Engineer: The target is a cyclophilin-like fold protein from Betaproteobacteria, possibly just one domain of it.

Target sequence: MASTSTNLGALMVATALTTGMSTAAAITSTSITIHAGNAVFNAKLNDNNTAREFIAALPITLKMTRWGDREYYGKPGLKLSDQSPRRNGFDNGDVAWWPSGGSFAIFFNNKVNPDISDLIVIGKVSSDLTLFDALGEVVEMRIELAR

Starting minibinder: LLEELLESLEGFPPSIRRRAARIFERYPPEDPEEAAEELRRALARLARARGEARARALASALLDYFPYRMNDPDDEFDARARREVNALIRDVLQ

A model of the two together, with the target as the first chain:
Amino acid sequence: MASTSTNLGALMVATALTTGMSTAAAITSTSITIHAGNAVFNAKLNDNNTAREFIAALPITLKMTRWGDREYYGKPGLKLSDQSPRRNGFDNGDVAWWPSGGSFAIFFNNKVNPDISDLIVIGKVSSDLTLFDALGEVVEMRIELAR
Amino acid sequence: LLEELLESLEGFPPSIRRRAARIFERYPPEDPEEAAEELRRALARLARARGEARARALASALLDYFPYRMNDPDDEFDARARREVNALIRDVLQ
Repeated sequence: MASTSTNLGALMVATALTTGMSTAAAITSTSITIHAGNAVFNAKLNDNNTAREFIAALPITLKMTRWGDREYYGKPGLKLSDQSPRRNGFDNGDVAWWPSGGSFAIFFNNKVNPDISDLIVIGKVSSDLTLFDALGEVVEMRIELAR
Repeated sequence: LLEELLESLEGFPPSIRRRAARIFERYPPEDPEEAAEELRRALARLARARGEARARALASALLDYFPYRMNDPDDEFDARARREVNALIRDVLQ
């Protein structure tokens, strides 16, 4: 029974997360769903400041535009922190914020040149990316916390 | 610079060349200096690329020429440009 306080402390933090406050003890990743036409995508968000501010704005609905046959992007009218780590390029499934454009993006095809600079990756789609194949040029997406 | 770029597309199928030419001609950046710079970048990408890499070079040139400056989804001019670019990239990369 020794050292149960450490385990209880961790459990209490997880319990606090489950008692109706999704906190940043939410060091666990946050799950979202993205409803896009007839498709539903699951994604897990990172724990960086940009992702946390994005989560706080959910649910949102916005028009997303297919671009370069590699991504959907949209401008949700949000002002999110730009203090999170940046990267150049993207991987398939990346959910990202592009601070210079105020843009939210979901990438699904890195065969096209990935020379996008200054992306903040805020999450990753876990669903089958081929579901993007049937989506149209402009898709209204509803993004919400997963149940 | 545009004429030189169109000549550099030799070797692509004629339909691809015509669609690319139309896009570069019809949808330039508004600032002439920006347009010239992006055309120089496109020329450089295509000049360096050989064989199958030329398809990716054309796709990259299209994306550099049209950074996310096209306005949002309700503008018919922008929507047409996006559809043409998306379709061309899809066809050129198969």

Analyst: Every structure and binding effect discussed here is predicted by computation rather than measured.

Engineer: What happens when the binder takes p.Leu63Gln and p.Asn86Glu together?

Analyst: The pair is predicted to be severely damaging. In the starting design, Leu63 on helix 4 nestles against the target's Trp67, Gly68, Arg70 and Val112. Asn86 on helix 5 hydrogen-bonds to the target's backbone at Arg66, Gly68 and Asp69, and to Glu137. The variant has no reliable placement, so its contacts are unknown. Glutamine may be too polar for that patch, while glutamate would bring negative charge near two acidic target residues.

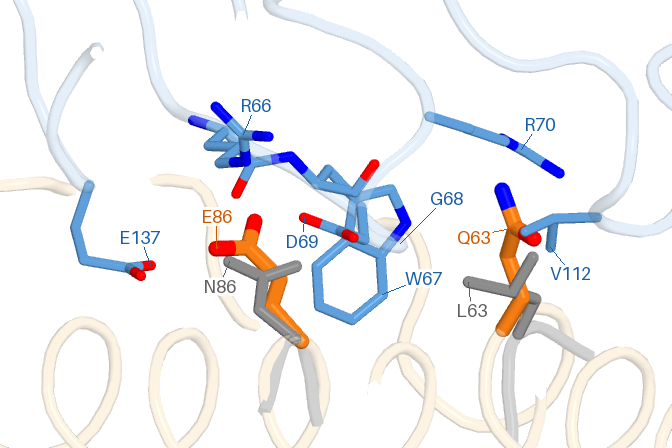
Substitutions p.Leu63Gln and p.Asn86Glu are laid onto the earlier pose near target Trp67, Asp69 and Glu137, with old side chains gray, new ones orange and target residues blue. Here and below, any dashes link polar atoms that lie close in one sampled model; the discussion ignores those that don't recur across predictions.

Engineer: How about p.Leu63Lys with p.Ile89Gln?

Analyst: Computed binding goes down sharply, and the pose becomes uncertain. The binder's Leu63 and Ile89 both rest on target Gly68 and Val112, approaching from neighboring helices. Replacing them with charged and polar side chains probably spoils this shared hydrophobic contact, though their separate costs are unknown.

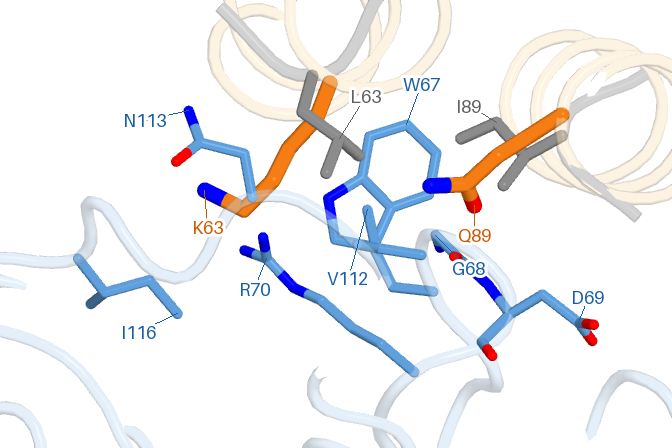
Substitutions p.Leu63Lys and p.Ile89Gln are overlaid on the earlier pose beside target Trp67, Gly68 and Val112.

Engineer: And p.Asp74Pro with p.Arg90Val?

Analyst: That design is predicted to bind more weakly, without a dependable pose. The binder's loop residue Asp74 forms a salt bridge with target Lys63, and its Arg90 on helix 5 forms another with target Asp69. Neither replacement is charged, so both bridges become impossible. Proline could also distort the loop.

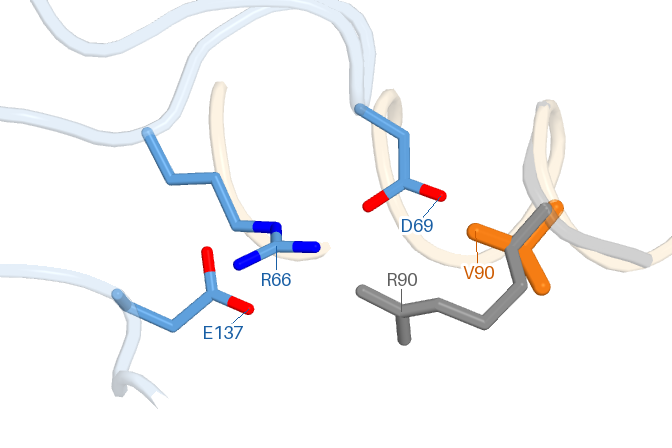
Substitution p.Arg90Val is placed on the earlier pose near target Arg66, Asp69 and Glu137.

Engineer: What comes of p.Phe66Ile plus p.Tyr68Glu?

Analyst: They are predicted to diminish binding. Both sit in a binder loop, where Phe66 touches target Trp67. Tyr68 does more, lying against the target's Trp67, Tyr73 and Trp98 and hydrogen-bonding to its Arg70 and Glu71. The variant cannot be placed with confidence. I suspect the exchange of an aromatic ring for an acid among those aromatic neighbors, but the pair doesn't isolate it.

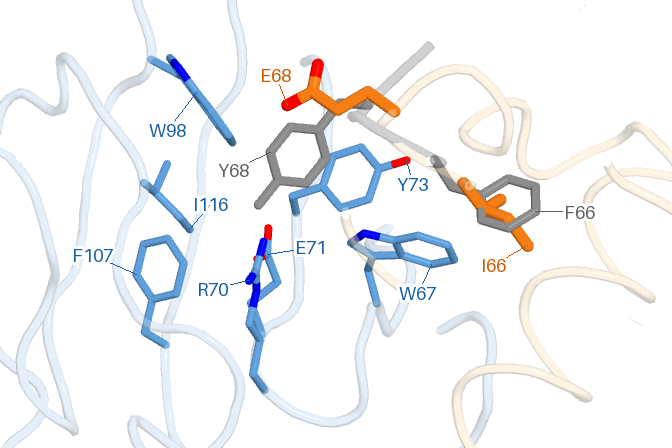
Substitutions p.Phe66Ile and p.Tyr68Glu appear with target Trp67, Glu71, Tyr73 and Trp98.

Engineer: Suppose helix 5 takes p.Arg83Tyr and p.Asn86His.

Analyst: Predicted binding falls steeply. The binder's Arg83 leans on target Glu137, which also hydrogen-bonds with the binder's Asn86. Tyrosine removes a positive charge beside that acid, and histidine's ring may be unable to reproduce the asparagine's backbone bonds. No trustworthy pose emerges to test either idea.

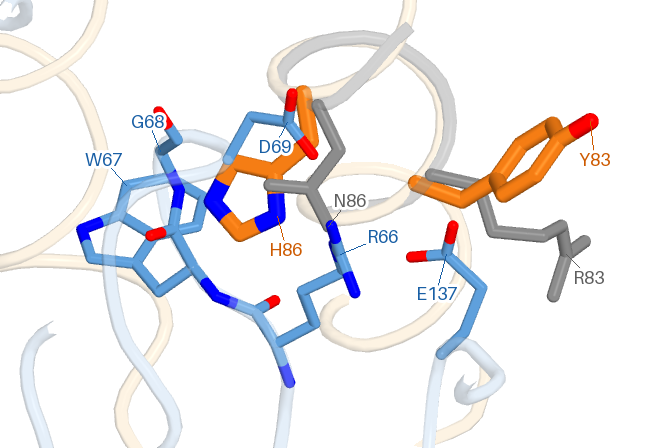
Substitutions p.Arg83Tyr and p.Asn86His are superimposed on the earlier pose near target Arg66, Asp69 and Glu137.

Engineer: Where do p.Leu63Ile and p.Met70Leu lead?

Analyst: They are predicted to be advantageous, and this design becomes the incumbent. The binder's Ile63 keeps the same target partners as leucine: Trp67, Gly68, Arg70 and Val112. Loop position 70 has no consistent target contact before or after. Elsewhere, binder Arg56 now meets target Lys111 and binder Ile89 reaches target Asp69, while binder Leu93 leaves target Val112. A subtle change in fit is plausible, but neither substitution can be credited alone.

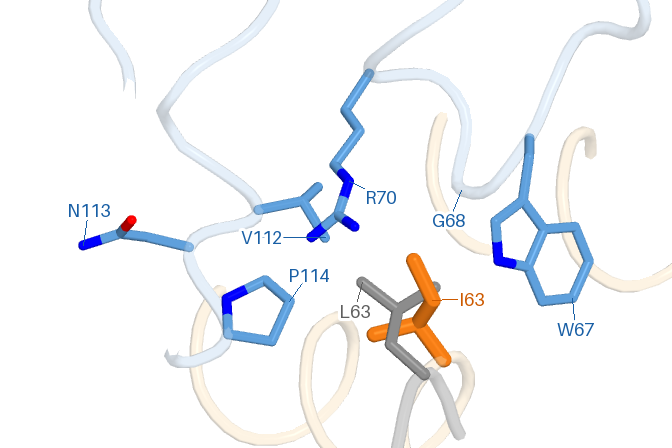
Substitution p.Leu63Ile is shown with target Trp67, Gly68, Arg70 and Val112.

Engineer: On that incumbent, what do p.Asn86Arg and p.Arg90His do?

Analyst: The design is predicted to bind much more weakly, and its position on the target is unresolved. Arginine is probably too long for the backbone hydrogen bonds made by the binder's Asn86. Histidine at 90 is shorter than arginine and mostly neutral, making it an unlikely salt-bridge partner for target Asp69.

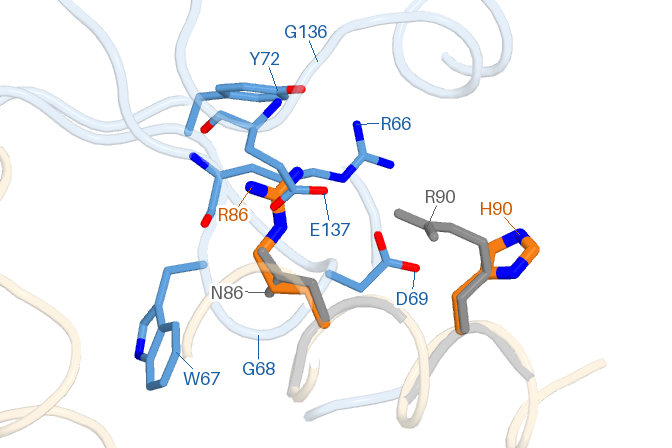
Substitutions p.Asn86Arg and p.Arg90His are set on the earlier pose beside target Arg66, Gly68, Asp69 and Glu137.

Engineer: What about p.Arg56Trp together with p.Arg82Trp?

Analyst: These are predicted to diminish binding greatly. The binder's Arg56 on helix 4 lies against target Lys111, despite their like charges, and its Arg82 on helix 5 lies along target Thr65 and Trp67. Rigid, bulky rings may not fit where flexible arginines do, but with no credible pose I can't say which site objects.

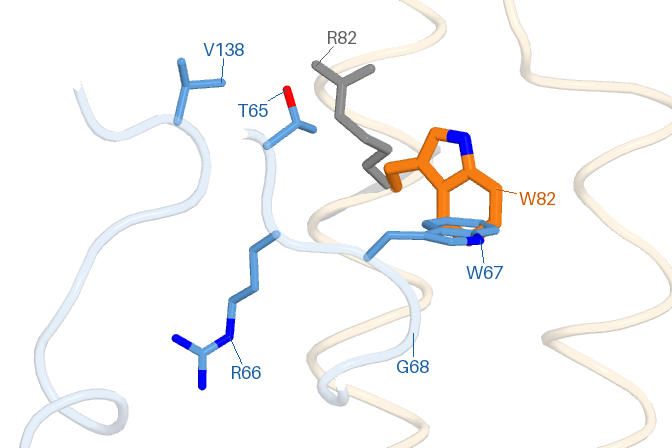
Substitution p.Arg82Trp is laid onto the earlier pose near target Thr65 and Trp67.

Engineer: How does p.Phe66Thr fare by itself?

Analyst: It is predicted to boost binding and is carried forward into the new incumbent. The binder's Thr66 touches target Trp67, just as phenylalanine does. This loop position therefore seems not to need an aromatic ring, although the contacts don't explain the gain.

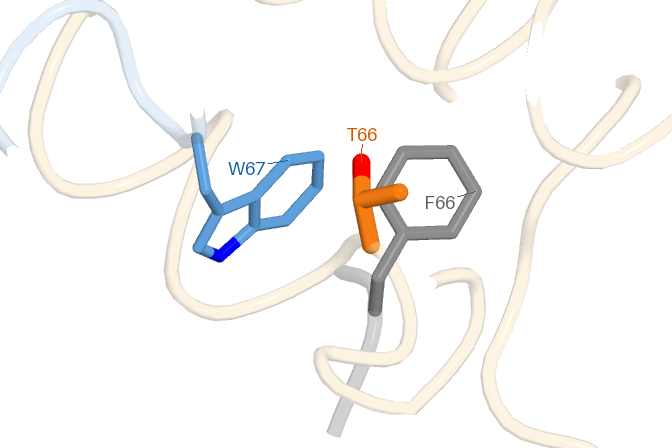
Substitution p.Phe66Thr is drawn next to target Trp67.

Engineer: And p.Ser60Ala combined with p.Ile63Gln?

Analyst: That combination is predicted to be highly damaging, leaving no reliable pose. The binder's Ser60 sits against target Asn113, and alanine removes its hydroxyl. Glutamine puts a polar amide where binder Ile63 meets target Trp67 and Val112. Every polar replacement so far at 63 accompanies a large predicted loss, which suggests a hydrophobic preference, although each comes with another substitution.

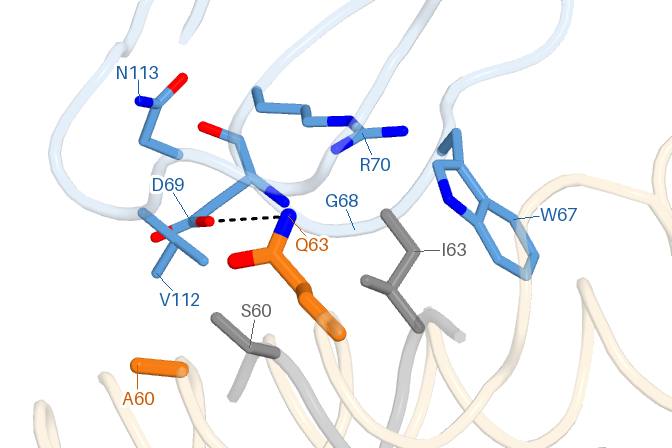
Substitutions p.Ser60Ala and p.Ile63Gln appear alongside target Trp67, Val112 and Asn113.

Engineer: What does p.Asn86Gln do alone?

Analyst: Computed binding drops a long way, and here the substitution is isolated. The binder's Asn86 bonds to the backbone of target Arg66, Gly68 and Asp69, and to Glu137. Glutamine offers the same amide one carbon farther out, yet yields no convincing pose. I infer that this network needs an exact reach, which also fits the designs with glutamate, histidine and arginine here.

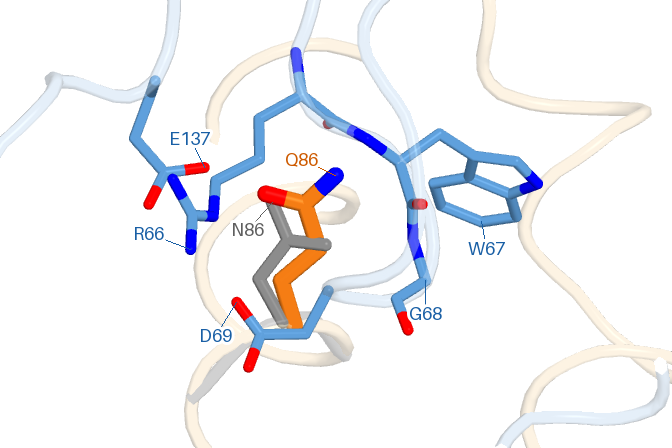
Substitution p.Asn86Gln is overlaid on the earlier pose beside target Arg66, Gly68, Asp69 and Glu137.

Engineer: What follows from p.Ile89Ala and p.Arg90Phe?

Analyst: The design is predicted to bind far more weakly and has no settled placement. The binder's Ile89 covers target Gly68, Asp69 and Val112, and alanine would probably leave a gap there. Phenylalanine at 90 cannot form the salt bridge to target Asp69. Either loss could be responsible, or both.

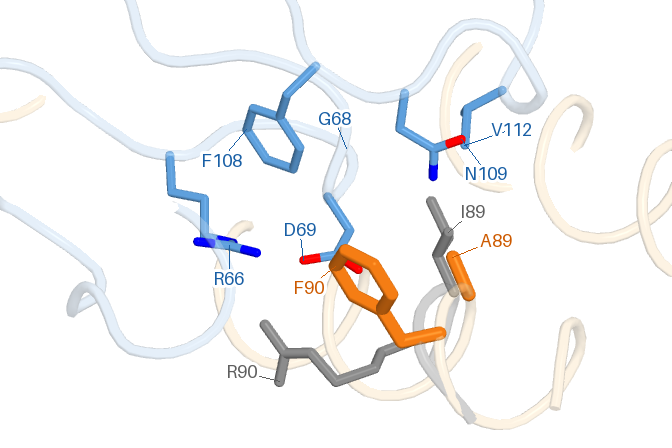
Substitutions p.Ile89Ala and p.Arg90Phe are placed on the earlier pose near target Gly68, Asp69 and Val112.

Engineer: How does the binder respond to p.Glu10Arg with p.Arg56Glu?

Analyst: Computed binding goes up, making this the incumbent. The binder's Glu56 still touches target Lys111, but the like-charge pairing is gone. Relieved repulsion is a reasonable explanation, although no salt bridge appears. Loop position 10 has no lasting target contact with either residue, but an indirect contribution remains possible.

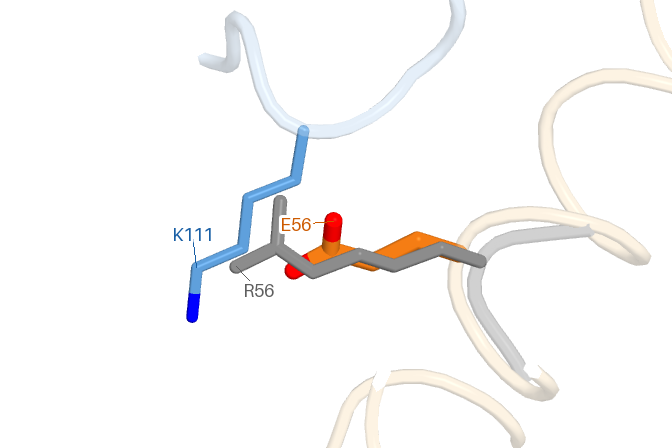
Substitution p.Arg56Glu is shown beside target Lys111.

Engineer: What of p.Asp64Ser and p.Ile89Asn?

Analyst: Together they are predicted to diminish binding. The binder's Asp64 on helix 4 hydrogen-bonds to target Asn113, whereas serine holds no steady contact. Binder Asn89 still touches target Gly68 and gains a hydrogen bond to its backbone, but loses isoleucine's contacts with Asp69 and Val112. The new bond apparently fails to repay the combined losses.

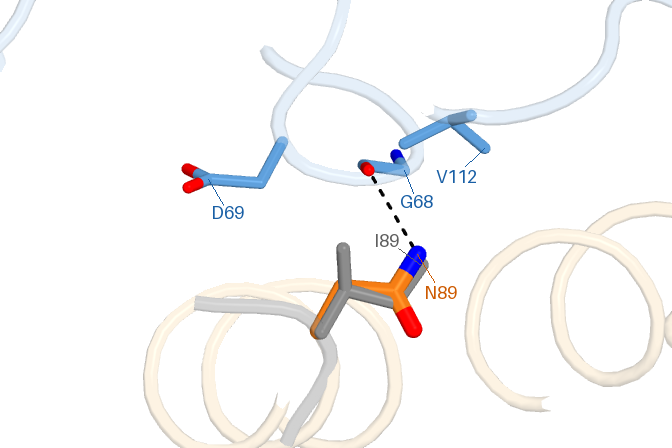
Substitution p.Ile89Asn is drawn with target Gly68, Asp69 and Val112.

Engineer: And p.Arg83Gln with p.Arg90Gln?

Analyst: They are predicted to be very damaging, with the pose left in doubt. The binder loses positive charges beside target Glu137 and Asp69. Its Arg90 also sits near target Arg66, but removing that like-charge pairing doesn't rescue the design. The attraction to the acids probably matters more, though the two substitutions can't be separated.

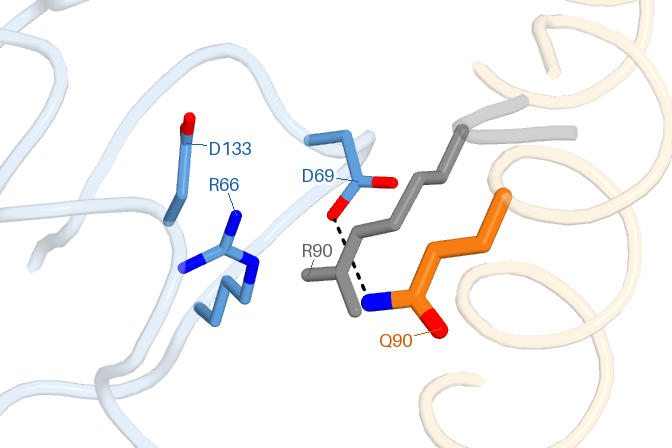
Substitution p.Arg90Gln is superimposed on the earlier pose near target Arg66, Asp69 and Asp133.

Engineer: Which design is best overall?

Analyst: The incumbent carrying p.Glu10Arg, p.Arg56Glu, p.Leu63Ile, p.Phe66Thr and p.Met70Leu. It is predicted to bind much more tightly than the starting design, with a confidently modelled interface.

Final sequence: LLEELLESLRGFPPSIRRRAARIFERYPPEDPEEAAEELRRALARLARARGEARAEALASALIDYTPYRLNDPDDEFDARARREVNALIRDVLQ

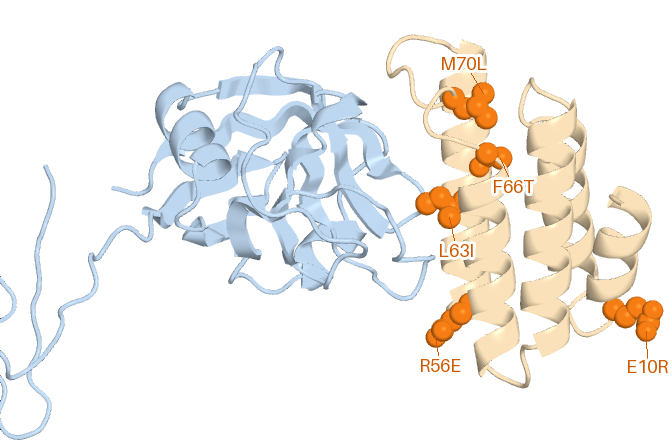
The whole final complex shows the target in pale blue and the binder in pale orange, with side chains that differ from the start as orange spheres.

Engineer: So what does this target want from a binder?

Analyst: The predictions favor a close fit around the target's Trp67, Gly68 and Asp69. The clearest preference is for asparagine at binder position 86, bonding to that stretch of backbone. They also favor hydrophobic side chains at binder 63 and 89 against target Val112, and Tyr68 among the target's aromatic rings, while small Thr66 suffices beside target Trp67.

Around that center, the favored design keeps binder Arg90 by target Asp69, Arg83 by Glu137, Arg82 along Thr65 and Trp67, Asp74 by Lys63, Glu56 by Lys111, and Ser60 and Asp64 by Asn113. Most of these preferences rest on paired substitutions, so they are less certain. The predictions argue against larger residues at binder 86, polar ones at 63 or 89, shrinking 89, an acid at 68, paired tryptophans at 56 and 82, and giving up the positive charge at 90.